# Designing a minibinder for Replication factor A protein 3

The target is Replication factor A protein 3 from Xylariales, or possibly one domain of it.

Target sequence: MEAVSTPRISANMLDSYVGQNVIIVGKVMQLRGESALLDASGQVNAILNRESHLMAGNGAQIIGRVNPDLSVKVYNALDLGSNVDFQIAQSVVEITQQYRDLFVYDNAGGMN

Starting minibinder: SLEDLSPEQLKAKIEAEFEKMEQLYADYEKKMGEPDLELRRKFKEFMKALKELGKKVKDKYLADLYILVEKVAKPLKATLDLRVEAKNQ

Predicted starting complex, target first:
């Protein structure tokens, strides 16, 4: 069984990851029934599962699959509290993307 | 919980994650038997970038940094294990 890494991305990368699982860290801007609007260097519409417990104004880490409409179907969500520096989160995305040869993603991402 | 840890405890946990990643890479090279010098260079640059980021983080954000670093260390292990598995095929 091959182990496949889940890439950390920001909102401007969503269209490159359609159909793939991703990790996104962002600020919860708004909650709307079964979805959340996150700011992760751009807007992300997160479609939450029933077990998600996020709070507007807090940071959140979501793990989910990117839909063709660029929303994210969330499998796992973690509330990060109110003391989140999103510039740190963005820096981690940039560092891992700059050195992506260290990370093997699924077939779509693993070519380069 | 991470909220209960002092800045000193959080710094120690973050440093432990850096040491873990360095050990993961060292173990990977032993399993491969022959170093890939380009990959080694990229790994060292990646670790340097993460450690430099860590030096800039204010104490109130150390728990946030720990979560992010720990989340990088796990996929690194998975990726290195995959490379070893691919060699053995």
């Amino acid at each position: 069984m091959e182990a496949v890494s889940t890439p950390r991305i920001s909102a401007n990368m969503l269209d490159s990851y359609v159909g793939q699982n991703v990790i996104i860290v962002g600020k919860v801007m708004q909650l709307r029934g079964e979805s959340a609007l996150l700011d992760a260097s751009g807007q992300v519409n997160a479609i939450l599962n029933r077990e998600s417990h996020l709070m507007a104004g807090n940071g959140a880490q979501i793990i989910g699959r990117v839909n063709p409409d660029l929303s994210v179907k969330v499998y796992n969500a973690l509330d990060l509290g109110s003391n989140v520096d999103f510039q740190i989160a963005q820096s981690v995305v940039e560092i891992t993307q700059q050195y992506r040869d260290l990370f093997v993603y699924d077939n779509a991402g693993g070519m380069n | 919980s991470l909220e209960d840890l002092s800045p000193e405890q959080l710094k120690a946990k973050i440093e432990a994650e850096f040491e873990k990643m360095e050990q993961l890479y060292a173990d990977y090279e032993k399993k491969m038997g022959e170093p890939d010098l380009e990959l080694r260079r990229k790994f060292k640059e990646f670790m340097k970038a993460l450690k430099e980021l860590g030096k800039k983080v204010k104490d109130k954000y150390l728990a946030d940094l720990y979560i992010l670093v720990e989340k990088v260390a796990k996929p690194l292990k998975a990726t290195l294990d995959l490379r070893v598995e691919a060699k053995n095929q």

Every structure and binding outcome here comes from prediction, and none has been measured.

## 1. F43->Y

In the binder's second helix, F43 rests against target L102. What does adding a hydroxyl to its ring do?

Prediction: Affinity is expected to stay about the same, so the starting sequence remains the working design. Y43 still meets target L102, probably because both residues offer the same flat aromatic face.

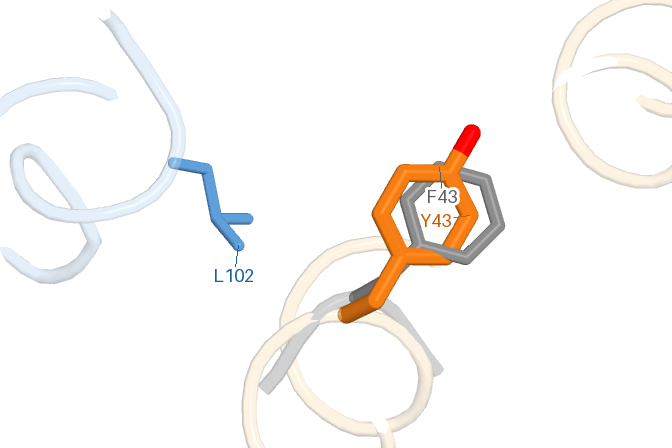
F43->Y beside target L102, with the old side chain in gray, the new one in orange and the target in blue. Dashes in these pictures mark polar contacts in a single prediction; some don't hold up in repeat predictions, and the text doesn't count them.

## 2. F46->A

Binder F46, a turn further along, touches target I95, Y99, L102 and F103. What happens when its side chain shrinks to a methyl group?

Prediction: The variant is a comparable predicted binder, and F46 stays. A46 still reaches target Y99 and F103, while binder L76 picks up target L102 and F103. Packing by neighbors may make up for the missing ring.

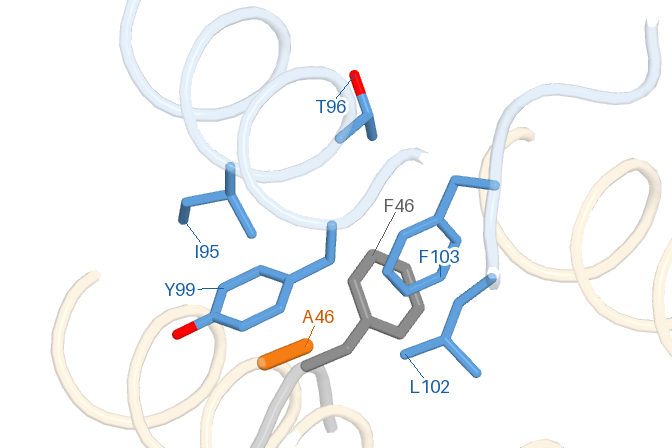
F46->A among target I95, T96, Y99, L102 and F103.

## 3. D64->V

In the binder's third helix, D64 lies against target V84 and hydrogen-bonds to the backbone of target D85. How does a nonpolar valine fare here?

Prediction: The mutation is expected to enhance affinity greatly, and it enters the working design. V64 gives up the hydrogen bond but contacts target L80 as well as V84. These hydrophobic side chains probably suit valine better than a carboxylate, which is costly to shield from water even when it finds a hydrogen-bond partner.

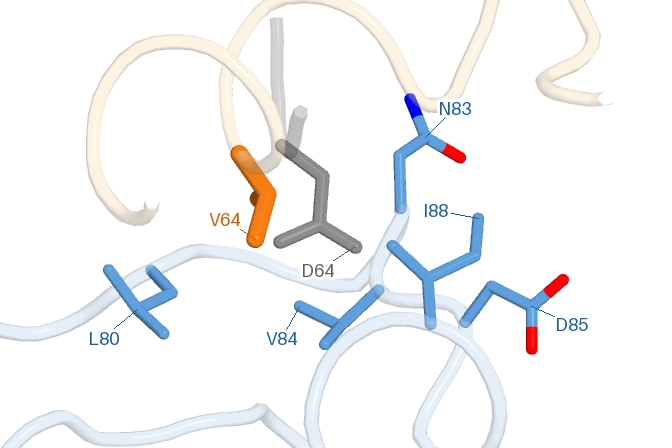
D64->V with target L80, N83, V84, D85 and I88.

## 4. K71->S

Binder K71, also in the third helix, only grazes target R8, I23 and Q61. Does a short, uncharged serine make a difference?

Prediction: The variant is predicted to bind about as tightly as the working design, which keeps K71. S71 hydrogen-bonds to target R8, but a bond like this may merely replace one with water, for little net gain.

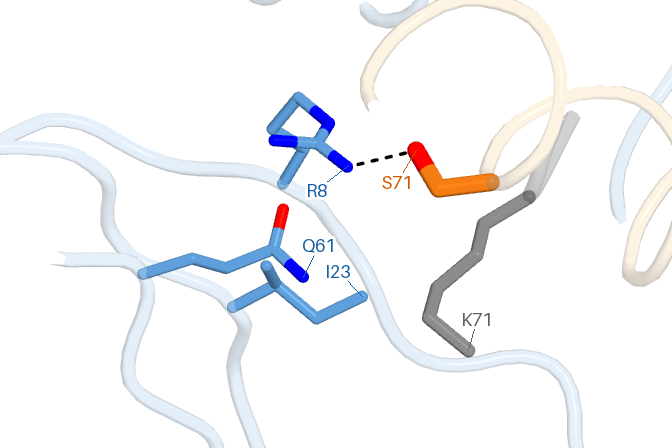
K71->S near target R8, I23 and Q61.

## 5. L68->D

In the third helix, binder L68 nestles against target I88, A89 and V92, and its backbone hydrogen-bonds to target R8. What comes of placing an aspartate near that arginine?

Prediction: The mutation is predicted to destabilize the complex severely, so L68 stays. D68 forms a salt bridge with target R8 and still touches V92, but loses I88 and A89. The ion pair apparently cannot repay the lost packing and the cost of putting a charge against a nonpolar surface.

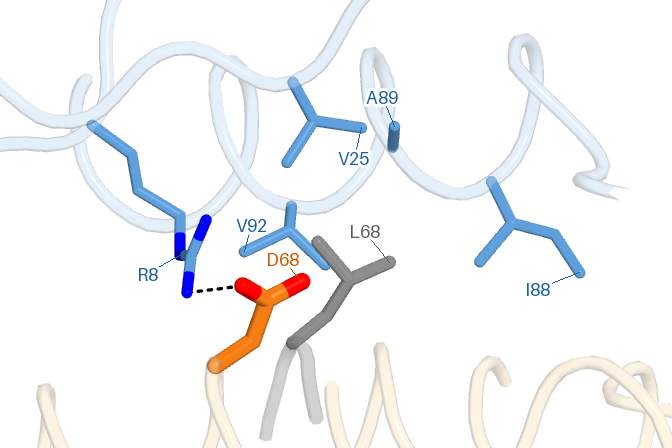
L68->D amid target R8, V25, I88, A89 and V92.

## 6. L65->F

Binder L65, next to V64 in the third helix, makes only glancing contact with target I88. How does phenylalanine compare?

Prediction: This variant is a better predicted binder and becomes the working design, now carrying D64->V/L65->F. F65 settles against target I88, and binder L53 gains target I88 and V92, although binder L68 loses I88 and binder L50 loses target I95. The larger ring likely fills space beside the target helix and rearranges the surrounding packing.

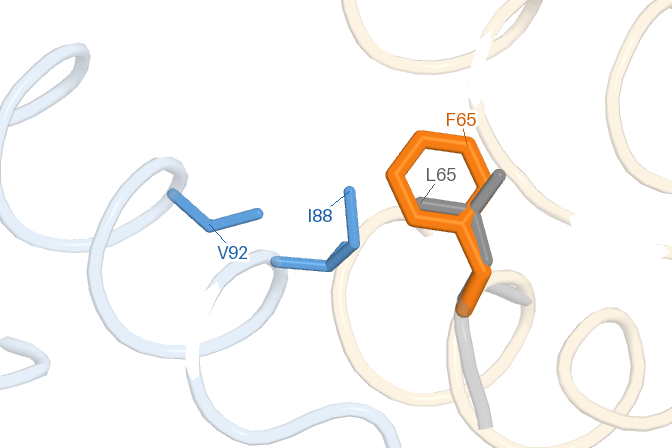
L65->F next to target I88 and V92.

## 7. Y61->K

Early in the third helix, binder Y61 lies across the target loop formed by N83, V84 and D85. What follows if it becomes a positively charged lysine?

Prediction: Little change in affinity is expected, and Y61 is retained. K61 touches target N83 and D85 but not V84, and no salt bridge to D85 appears. Placing opposite charges near each other evidently does not guarantee a useful pairing.

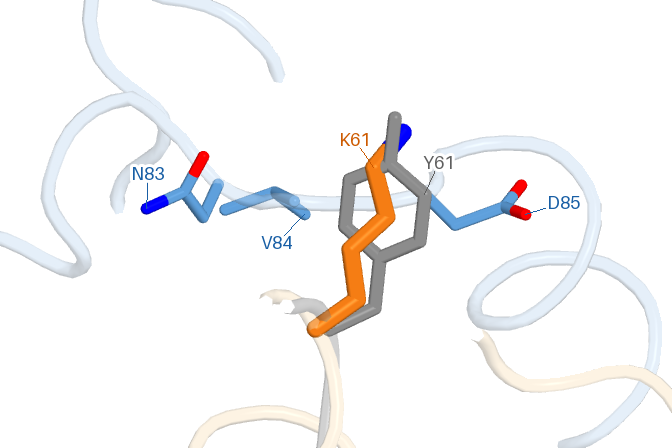
Y61->K alongside target N83, V84 and D85.

## 8. K58->S

Binder K58 sits in the loop between the second and third helices, with no consistent target contact. What is the effect of shortening it to serine?

Prediction: The complex is predicted to be about as stable as before, and the working design keeps K58. S58 does not engage the target either, which probably explains why the lost length and charge matter so little.

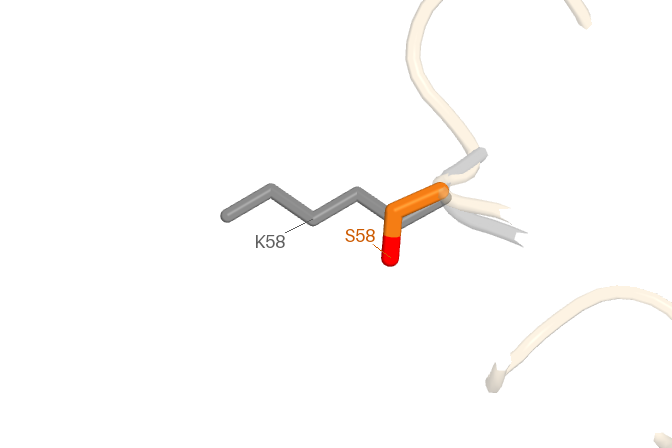
K58->S, with no target residue near enough to be shown.

## 9. F65->I

Binder F65 leans on target I88 in the working design. What happens with isoleucine, which is also hydrophobic but smaller and branched close to the backbone?

Prediction: The variant is predicted to bind far more weakly, so F65 stays. I65 still touches target I88, and the contacts alone do not explain the drop. Since phenylalanine outperforms both leucine and isoleucine, this position may depend on the ring's size and shape.

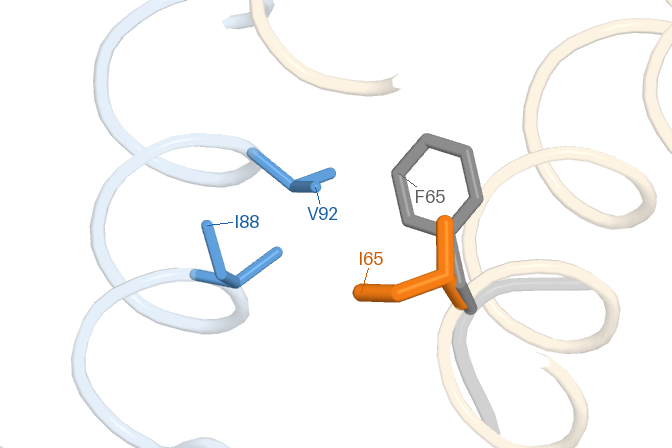
F65->I beside target I88 and V92.

## 10. L82->F

Late in the third helix, binder L82 has no lasting contact with the target in the working design. Does a larger, aromatic side chain change the picture?

Prediction: Predicted binding is essentially level, and L82 remains. F82 reaches target V104, while binder V72 loses target F103 and binder T79 loses target L102. The gains and losses may simply cancel.

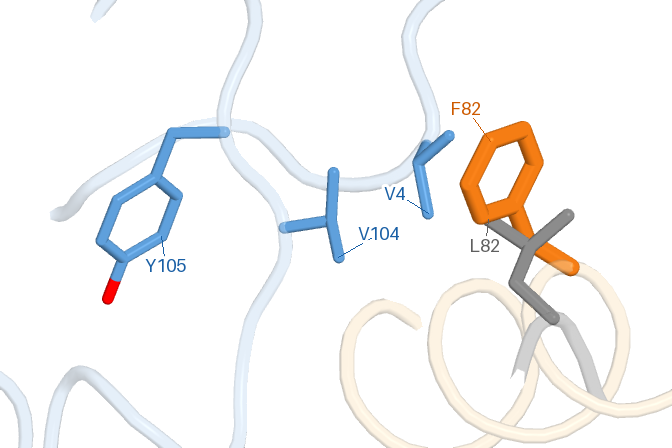
L82->F with target V4, V104 and Y105.

## 11. K51->E

Binder K51 belongs to the second helix and has no regular partner on the target. What does reversing its charge do?

Prediction: The mutation is expected to leave affinity much as it is and is not carried forward. E51 likewise finds no steady partner, suggesting that the target hardly senses the charge at this position.

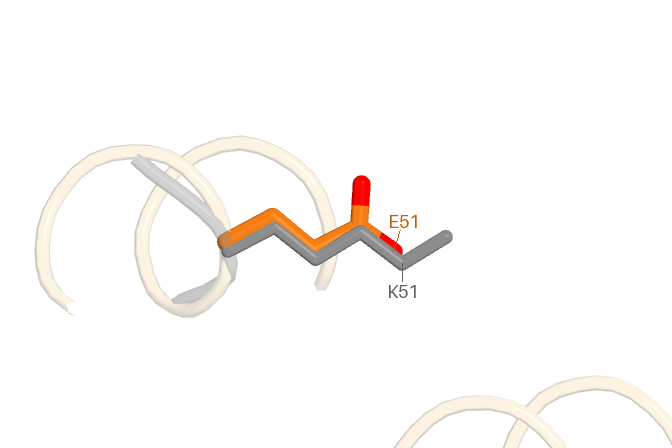
K51->E, with no target residue in drawing range.

## 12. I67->H

From the third helix, binder I67 brushes target R8, Q61, L78 and L80. How does histidine fare in this partly polar, partly hydrophobic neighborhood?

Prediction: The variant is neither a better nor a poorer predicted binder, and I67 stays. H67 makes a hydrogen bond to target Q61, plausibly trading light nonpolar contact for a polar one of similar worth.

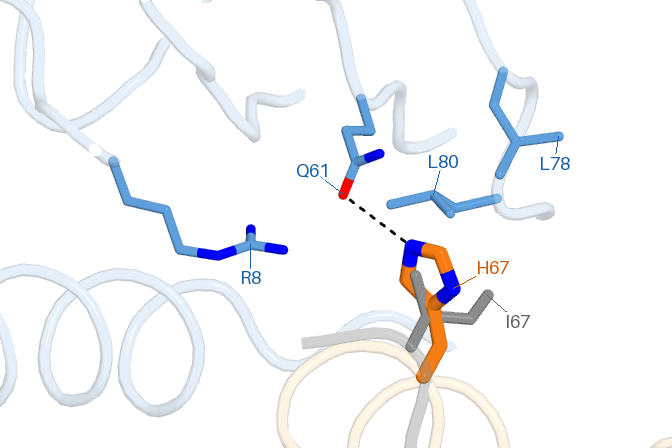
I67->H near target R8, Q61, L78 and L80.

## 13. F46->N

In the working design, F46 of the binder's second helix contacts target I95, T96, Y99, L102 and F103. What happens if asparagine takes its place?

Prediction: The mutation is expected to reduce affinity sharply, and F46 is kept. The modelled complex is too uncertain to assign contacts to N46. Given that alanine is tolerated, albeit in the starting design, the likelier problem is a polar amide facing a largely hydrophobic patch, more than the loss of bulk.

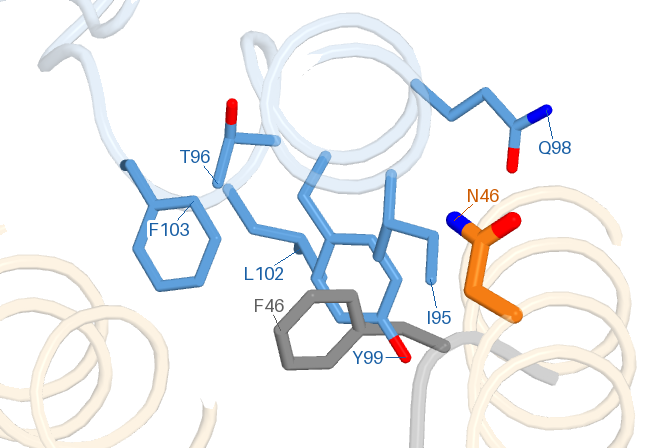
F46->N with target I95, T96, Q98, Y99, L102 and F103.

## 14. L53->Y

In the second helix, binder L53 fits against I88, S91, V92 and I95 along a target helix. What does tyrosine do in this spot?

Prediction: The variant is a much poorer predicted binder, so the working design retains L53. Y53 keeps target S91 and I95 but loses I88 and V92. Its long, rigid, polar-tipped side chain probably cannot fit the space that leucine occupies.

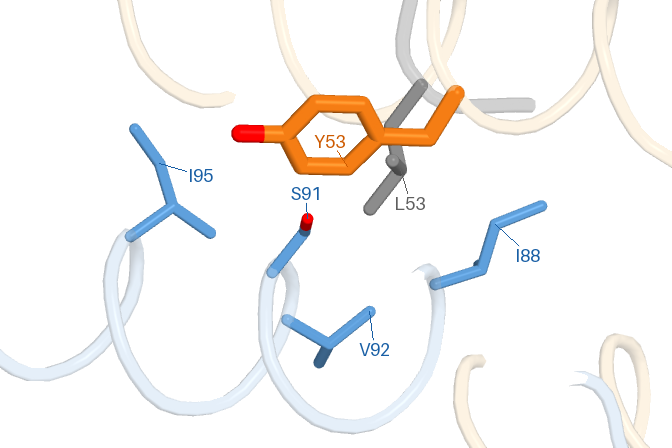
L53->Y against target I88, S91, V92 and I95.

## 15. P75->T

Binder P75 lies within the third helix and touches target F103. What comes of exchanging it for threonine?

Prediction: The mutation is predicted to stabilize the complex and joins the working design. T75 keeps the contact with target F103, while binder L39, I67 and L76 gain target D101, L80 and L102, respectively, and binder L68 loses target V92. Proline lacks the backbone NH used in helical hydrogen bonding, so replacing it may let the helix sit more favorably against the target.

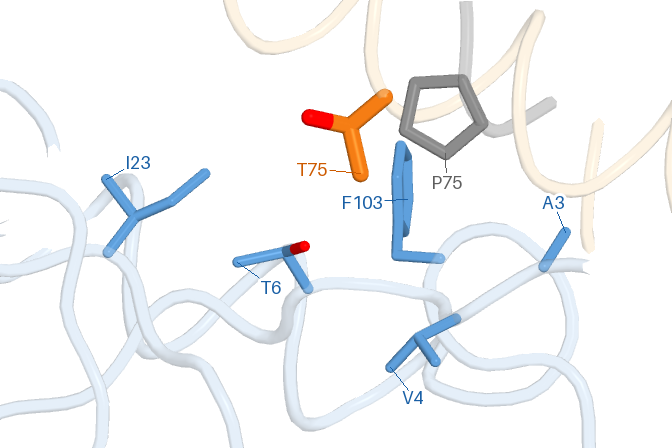
P75->T among target A3, V4, T6, I23 and F103.

## 16. Y61->H

Binder Y61 still covers target N83, V84 and D85 from the third helix. How does the smaller ring of histidine compare?

Prediction: The variant is predicted to bind with similar strength, and Y61 stays. H61 touches target N83 and D85 and hydrogen-bonds to the N83 backbone, but loses V84. Together with the lysine result, this suggests that the target loop accepts a range of partners.

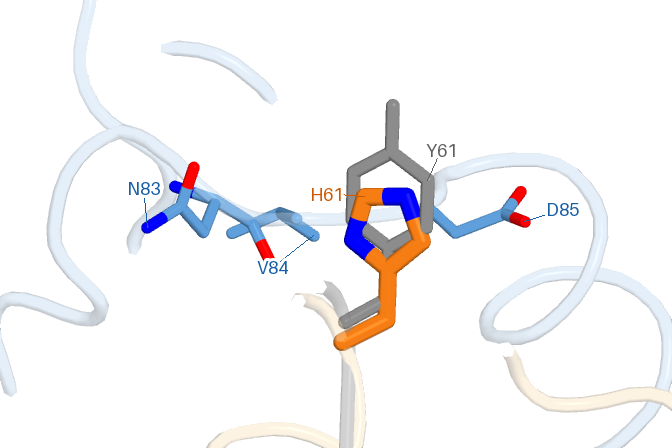
Y61->H beside target N83, V84 and D85.

## What the predictions favor

The best design overall carries D64->V/L65->F/P75->T. It is a far better predicted binder than the starting sequence, and its interface is modelled with confidence.

Final sequence: SLEDLSPEQLKAKIEAEFEKMEQLYADYEKKMGEPDLELRRKFKEFMKALKELGKKVKDKYLAVFYILVEKVAKTLKATLDLRVEAKNQ

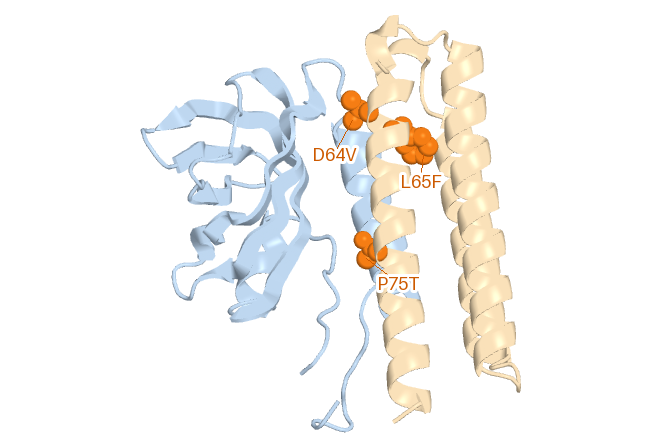
The whole final complex, with the target in pale blue, the binder in pale orange and the side chains that differ from the start as orange spheres.

The predictions favor a hydrophobic face across the binder's second and third helices, set against the target from L80 to F103. On the binder, that means valine at 64 for target L80 and V84, phenylalanine at 65 for target I88, and leucines at 53 and 68 for the target helix around I88 to I95. Binder position 46 appears to need a nonpolar side chain, though not necessarily a large one, and threonine is preferred over proline at 75.

Polar contacts accompany this core in the model: binder K42 forms a salt bridge with target D101, and binder E45 and T79 hydrogen-bond to target Y99 and S5, respectively. No variant tests their contribution. The mutations tried at binder positions 43, 51, 58, 61, 67, 71 and 82 make little predicted difference, even where they add a hydrogen bond.

The predictions argue against charged or polar groups in the binder's hydrophobic face, such as aspartate at 68 or asparagine at 46. They also disfavor isoleucine at 65 and tyrosine at 53, suggesting that each side chain must match the shape of its site as well as its chemistry.